User: What are the sequences, and where does the binder sit?

Target, a DDE domain-containing protein from Candidatus Calditenuaceae archaeon HR02: MFMGFLDGLRTPVPVVLYALFLIDDTEVRLGGSSAWFFIAYEPLERKILGMWLSWTRNQLVVERFLRELVRRFGRHPVYADGGSHYLAACKSLGLEHRV

Starting minibinder: GAEIIYDKEKGELNVWFSDEDFENPFSSATFESKDGIKVYVEVSKDENGEKIYTVYKEENGEEEFISKETSLFKIIQDYIAKIFEVLQ

Backbone model:
């Protein structure tokens, strides 16, 4: 972690060094039906990056989530469970998947 | 701020945060619908200094308690689920 070495007098544009994405998902009830909730978190910066709610949990949903995540925050290792949807989506996008 | 994107055809709701404080990631992201319904999260602390998150819905000046959690991830789920419900 290099953030402790940064001079406090740097330019007003902060340098934020994202290192990894921690992804979690869970089933939630919504209007009498079940939906799937996905959360992306960067634990070193202690930031919640985004959330995605969808009726399904499959490779396509995970790909859309990860593609948008990468577009906004860059490419980083993805920590998630070993579910086949995460493995396939990370492989499709060329992202490192860690369990 | 938060960016909220609703895709009715796919049944998907996305919320993306940019410059948020971890202590109160919702401080600048109170949701308000076109009908004036608000959904927001209050952050407080218990007697041991542990953070407590509470989701409220406000409609016509009337505040409704939705949920209370000590888990940031769980309260975010509650927050987003309530927003999605309001958008239906």

Reply: The binder's second strand pairs with the target's strand running from Leu49 to Leu53. On one side, binder Trp16 lies against a target helix. On the other, the binder's helix covers a hydrophobic surface including target Phe37, Ile48 and Met51. All structures and outcomes here are computed, and none is measured.

User: What does E20T+F84L do?

Reply: It is predicted to diminish binding, so the start remains the running best. Binder Glu20 has no steady contact to lose, whereas Phe84 rests on target Leu30, Leu53 and Trp55. Leucine may cover that patch less well, but the candidate has no reliable pose to inspect.

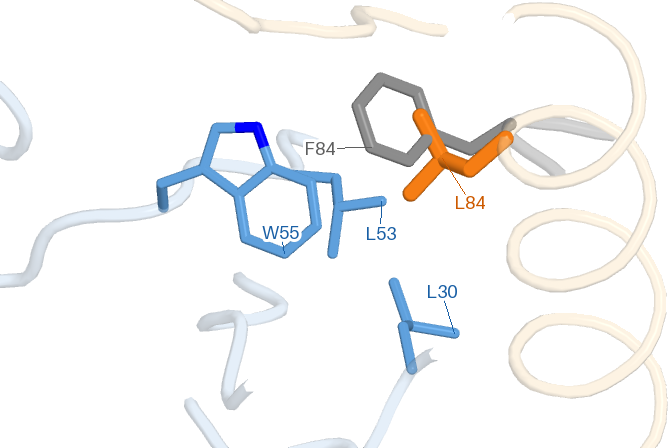
F84L beside target Leu30, Leu53 and Trp55, with the old side chain gray, the new one orange and target residues blue. The close-ups each come from a single predicted structure, whose polar contacts are dashed; some don't hold up in repeat predictions, and the text doesn't count them.

User: And N14S+F22M?

Reply: Predicted binding is much stronger, making this the running best. Binder Ser14 touches target Trp52 as asparagine does, while loop residue 22 shifts from target Arg46 to Lys47. Hydrogen bonds appear from binder Glu12 to target Ser54 and from binder Asp19 to target Lys47. The strand may settle better, though neither swap is isolated.

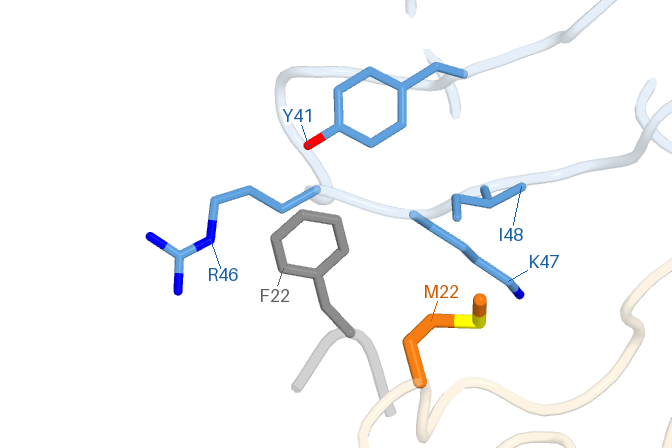
F22M near target Arg46, Lys47 and Ile48.

User: What about G11H+K34E+F73Y+A81V?

Reply: The set is computed to be favorable and is carried forward. In the binder's helix, Tyr73 keeps target Ile39 and trades Tyr41 and Ile48 for Phe37, while residue 81 moves from target Phe37 to Val28. Binder Gln88 gains a hydrogen bond to target Trp55. Binder positions 11 and 34 make little or no contact, so helix repacking is a plausible cause.

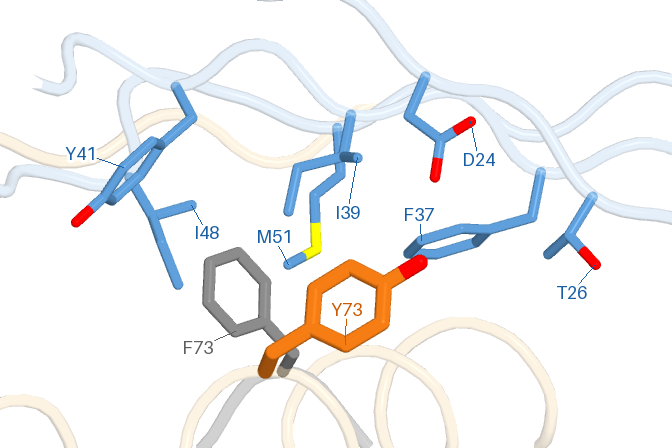
F73Y among target Phe37, Ile39, Tyr41 and Ile48.

User: How does D19Y+F84M fare?

Reply: It is predicted to be very damaging and is dropped. Binder residue 19 only grazes the target either way, and Met84 reaches the same residues as phenylalanine. Binder Gln88 loses its hydrogen bond, but the contacts hardly explain so large a loss.

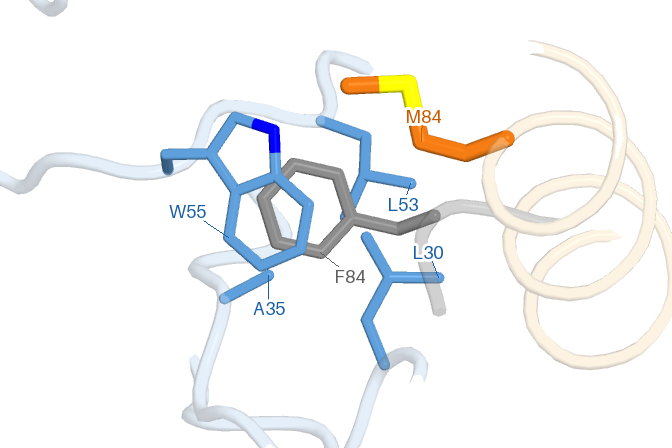
F84M with target Leu30, Leu53 and Trp55.

User: And H11G+Q77K?

Reply: The pair is predicted to be tolerated, leaving the running best unchanged. Binder residue 11 stays marginal, and Lys77 adds target Val28 to glutamine's contact with Phe37, with no net benefit.

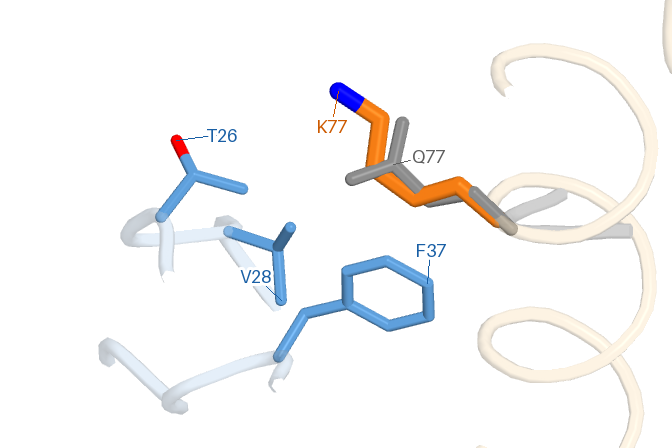
Q77K near target Thr26, Val28 and Phe37.

User: What happens with V15F+Q77K?

Reply: This is predicted to boost binding and becomes the running best. Binder Phe15 keeps the backbone hydrogen bond to target Met51, Lys77 stays on target Phe37, and binder Tyr73 now reaches target Met51. The larger ring may adjust how the binder's helix sits, but Phe15 is not tested alone.

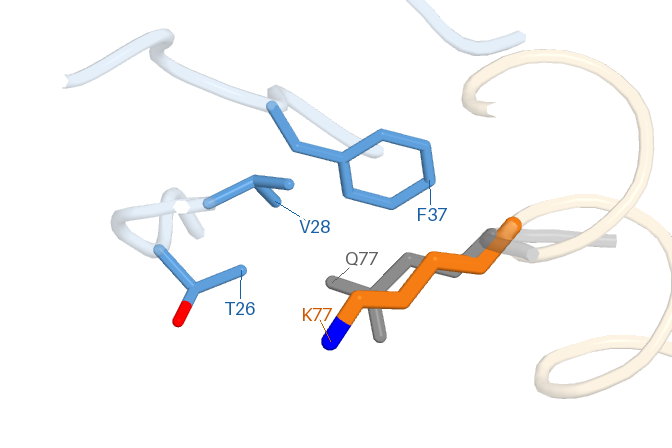
Q77K beside target Val28 and Phe37.

User: What about I5M+W16S?

Reply: Predicted binding is far weaker, so both are discarded. Binder Trp16 spans target Gly50, Trp52, Phe65, Glu68, Leu69, Arg72 and Phe73, whereas serine reaches only Arg72. Binder residue 5 loses just a glancing touch, so the emptied pocket is the likelier cause.

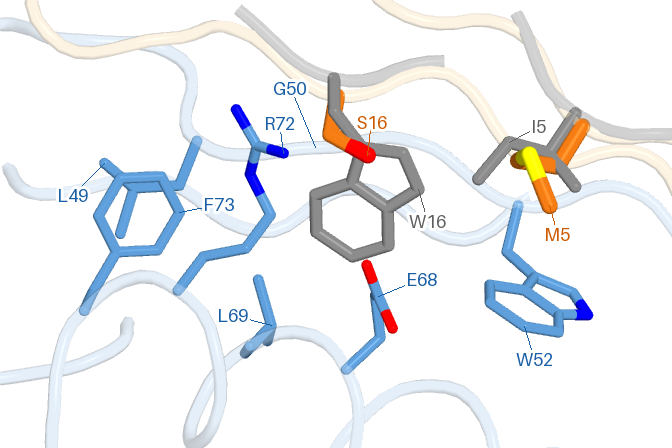
W16S and I5M near target Trp52, Glu68, Leu69 and Arg72.

User: And H11D+K77W?

Reply: Predicted binding is about the same, and the running best stands. Binder Asp11 hydrogen-bonds to target Trp55, and binder Trp77 spreads over target Thr26, Val28 and Phe37. Losses may offset this, including the salt bridge from binder Glu20 to target Lys47.

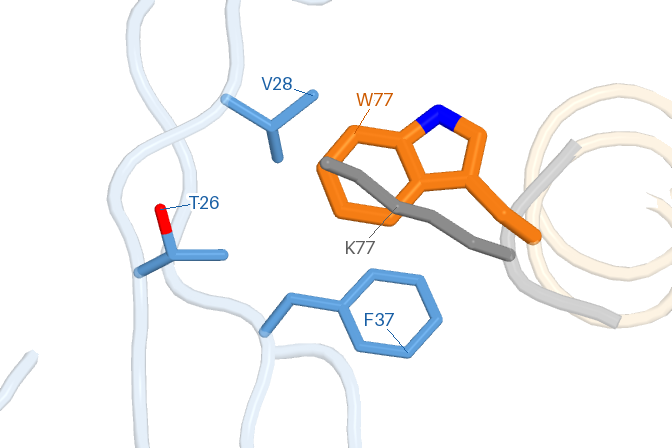
K77W over target Thr26, Val28 and Phe37.

User: What does E12L+S14G+F15R+E20Q do?

Reply: It is computed to be strongly unfavorable, with no dependable pose, and is set aside. The swaps remove the charges that binder Glu12 and Glu20 offer target Arg64 and Lys47. Glycine and arginine could also unsettle the binder's pairing strand, so the blame cannot be divided.

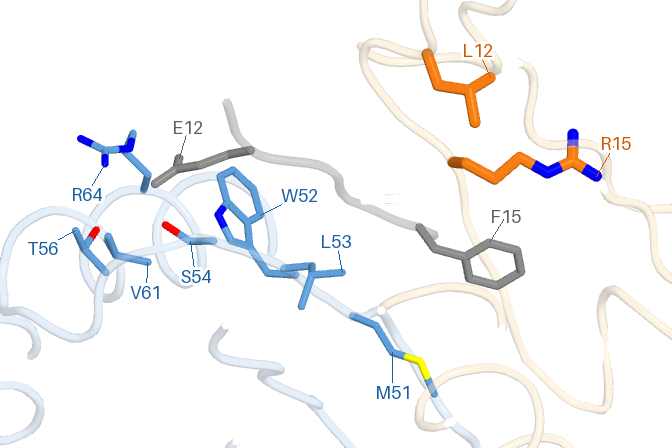
E12L and F15R near target Met51, Ser54 and Arg64, with the candidate laid onto the earlier pose.

User: And E12F alone?

Reply: It is predicted to diminish binding sharply and is not kept. Binder Glu12 hydrogen-bonds to target Trp52 and Ser54 and forms a salt bridge with Arg64. Phenylalanine's ring can do neither, which probably explains why no convincing pose emerges.

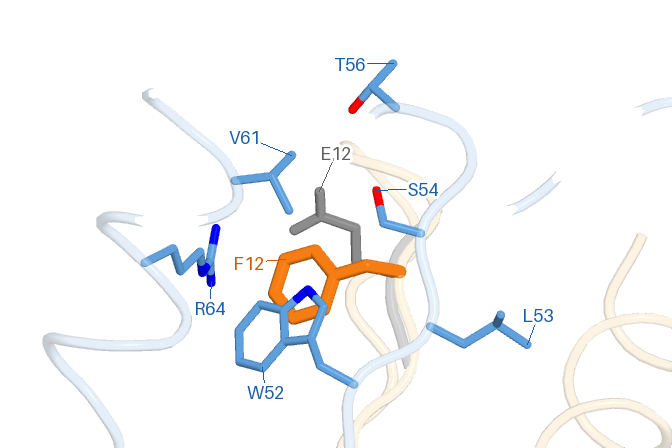
E12F near target Trp52, Ser54 and Arg64.

User: How about E3M+W16Y?

Reply: Predicted binding is much weaker, and the pair is dropped. Methionine cannot replace binder Glu3's salt bridge to target Arg72, and tyrosine is smaller than binder Trp16 and brings a hydroxyl to a largely nonpolar pocket. Either could matter, and the pose is uncertain.

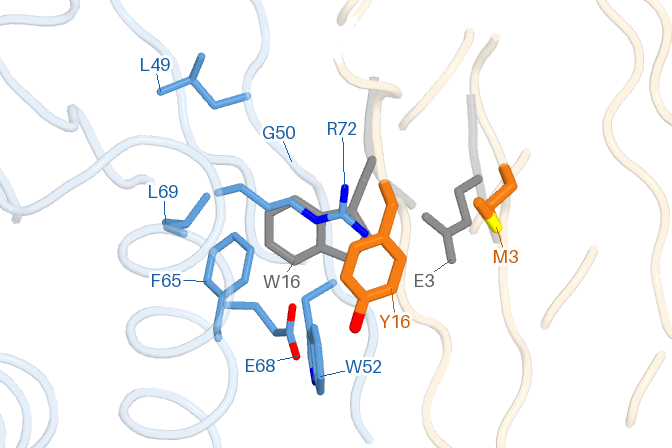
W16Y and E3M near target Trp52, Phe65 and Arg72.

User: What about F84H?

Reply: This swap is predicted to be highly damaging and is left behind. No trustworthy pose remains. Histidine keeps a ring, but a smaller, polar one that presumably suits target Leu30, Leu53 and Trp55 poorly.

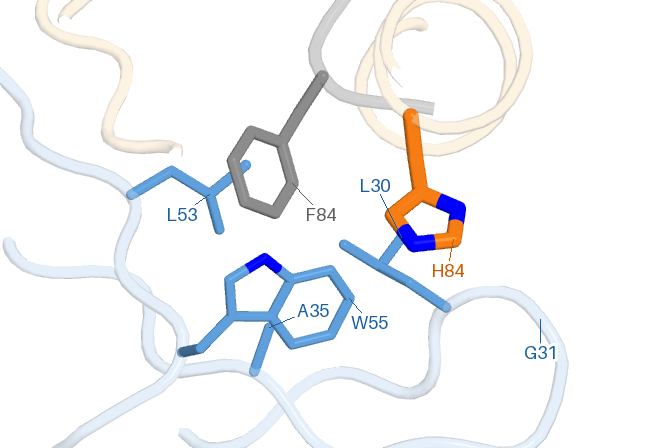
F84H beside target Leu30, Leu53 and Trp55.

User: And L13F?

Reply: It is computed to be very unfavorable, so leucine stays. The backbone hydrogen bond to target Leu53 survives, but binder Glu12, Glu20 and Ile76 lose interactions with target Trp52, Lys47 and Ile48, respectively. The added bulk may shift the binder's packing.

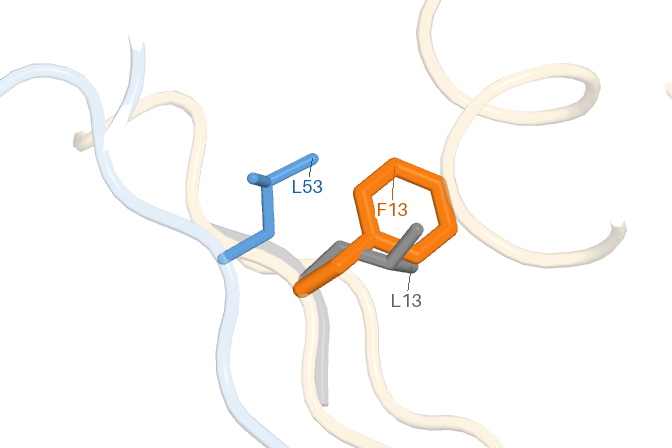
L13F next to target Leu53.

User: What does F84R do?

Reply: Predicted binding falls steeply, and the running best holds. Arginine brings a charge to the hydrophobic target patch that binder Phe84 covers, a likely reason the pose becomes unreliable.

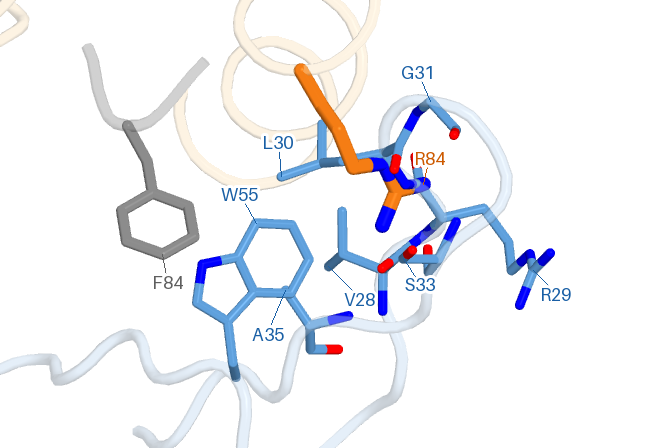
F84R near target Leu30 and Trp55, with the candidate laid onto the earlier pose.

User: And E3D+I5L+F15W+F84I?

Reply: The set is predicted to diminish binding greatly and is discarded. It shortens the acid facing target Arg72, alters a marginal contact at binder position 5, enlarges binder residue 15 and removes binder Phe84's ring. With no credible pose, these effects cannot be separated.

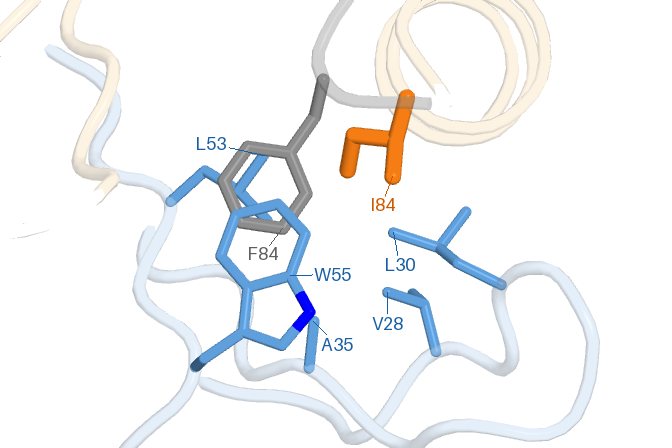
F84I near target Leu30, Leu53 and Trp55.

User: How does E12K+F84Y fare?

Reply: It is predicted to be severely damaging and is not kept. Lysine puts a positive charge where binder Glu12 pairs with target Arg64, and tyrosine adds a hydroxyl at the patch around target Leu30. Repulsion is plausible, but the pose is unresolved and tyrosine's share is unknown.

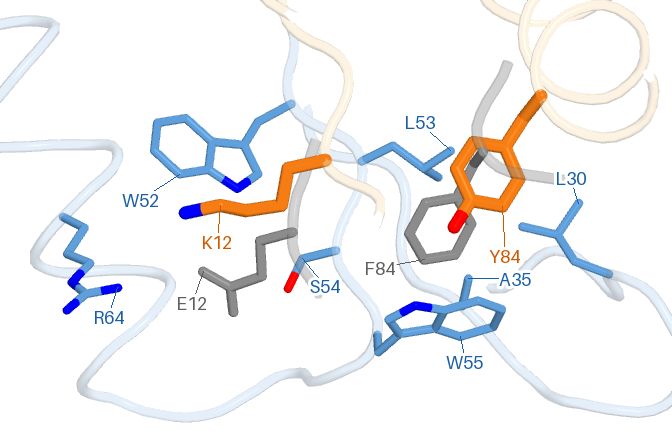
E12K and F84Y near target Arg64, Leu30 and Trp55.

User: What about E3R+F17I+I80V+F84V?

Reply: This candidate is computed to be strongly unfavorable, lacks a reliable pose and is dropped. It reverses the charge facing target Arg72 and shrinks binder side chains resting on target Ile48, Met51, Leu53 and Trp55. Repulsion and lost packing may both contribute.

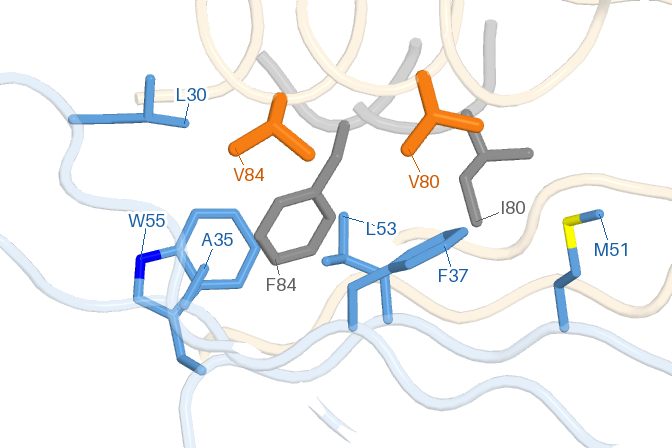
F84V and I80V near target Leu30, Met51 and Leu53.

User: And I80M?

Reply: It is predicted to be advantageous and becomes the running best. Binder Met80 keeps isoleucine's contacts with target Met51 and Leu53 and adds Phe37 and Trp52, although binder Tyr73 leaves target Phe37. The longer, flexible side chain seems to fit this surface better.

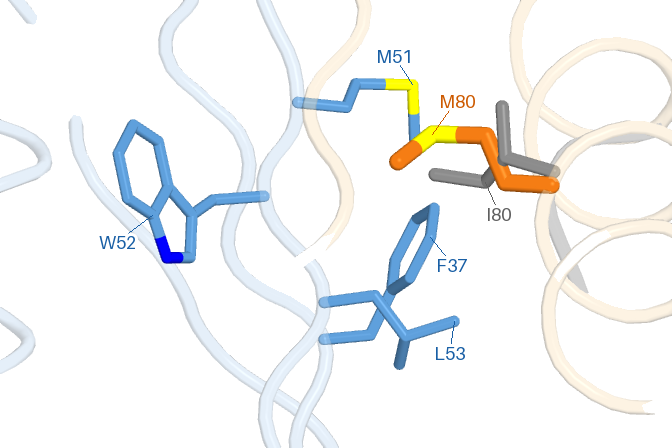
I80M among target Phe37, Met51, Trp52 and Leu53.

User: What does F15V+D19E do?

Reply: Predicted binding is weaker, so neither is kept. Binder Val15 retains the backbone bond to target Met51, and Glu19 gains a hydrogen bond to target Tyr18, but binder Glu20 and Asp21 lose interactions with target Lys47. The result fits a benefit from Phe15 without isolating it.

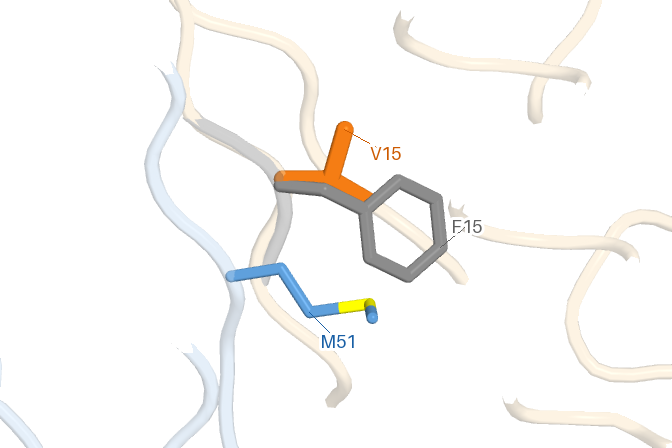
F15V beside target Met51.

User: Which design is best overall?

Reply: The one carrying G11H+N14S+V15F+F22M+K34E+F73Y+Q77K+I80M+A81V. Its predicted binding is far stronger than the start's, and its interface is modelled with confidence.

Final sequence: GAEIIYDKEKHELSFWFSDEDMENPFSSATFESEDGIKVYVEVSKDENGEKIYTVYKEENGEEEFISKETSLYKIIKDYMVKIFEVLQ

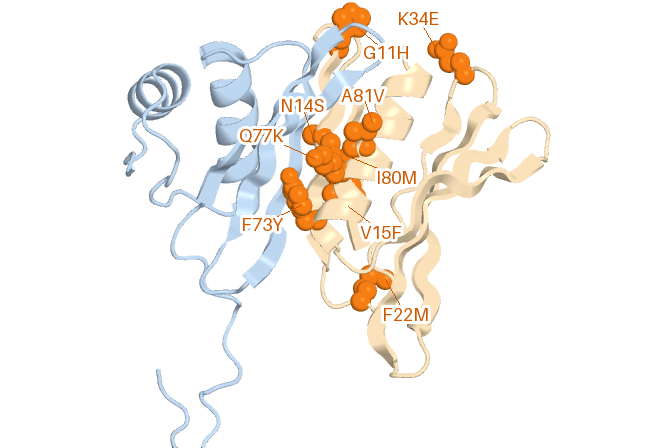
The final complex, with the target pale blue, the binder pale orange and side chains that differ from the start as orange spheres.

User: What does this target want from a binder?

Reply: The predictions favor a strand whose residues 13, 15 and 17 pair through the backbone with target Leu53, Met51 and Leu49. That strand does best with Glu12 facing target Arg64 and Ser54, leucine at 13, and Trp16 filling the pocket between target Trp52 and the helix. Phe15 and an acid facing target Arg72 also appear useful, though neither is isolated.

On the binder's helix, they favor flexible, hydrophobic Met80 over target Phe37 and Met51, and Phe84 against target Leu30, Leu53 and Trp55. Binder positions 11 and 77 seem permissive. The changes to avoid are removing the acid at 12, adding bulk at 13, shrinking Trp16, and putting polar or charged side chains at 84, where no candidate with a replacement matches one with phenylalanine.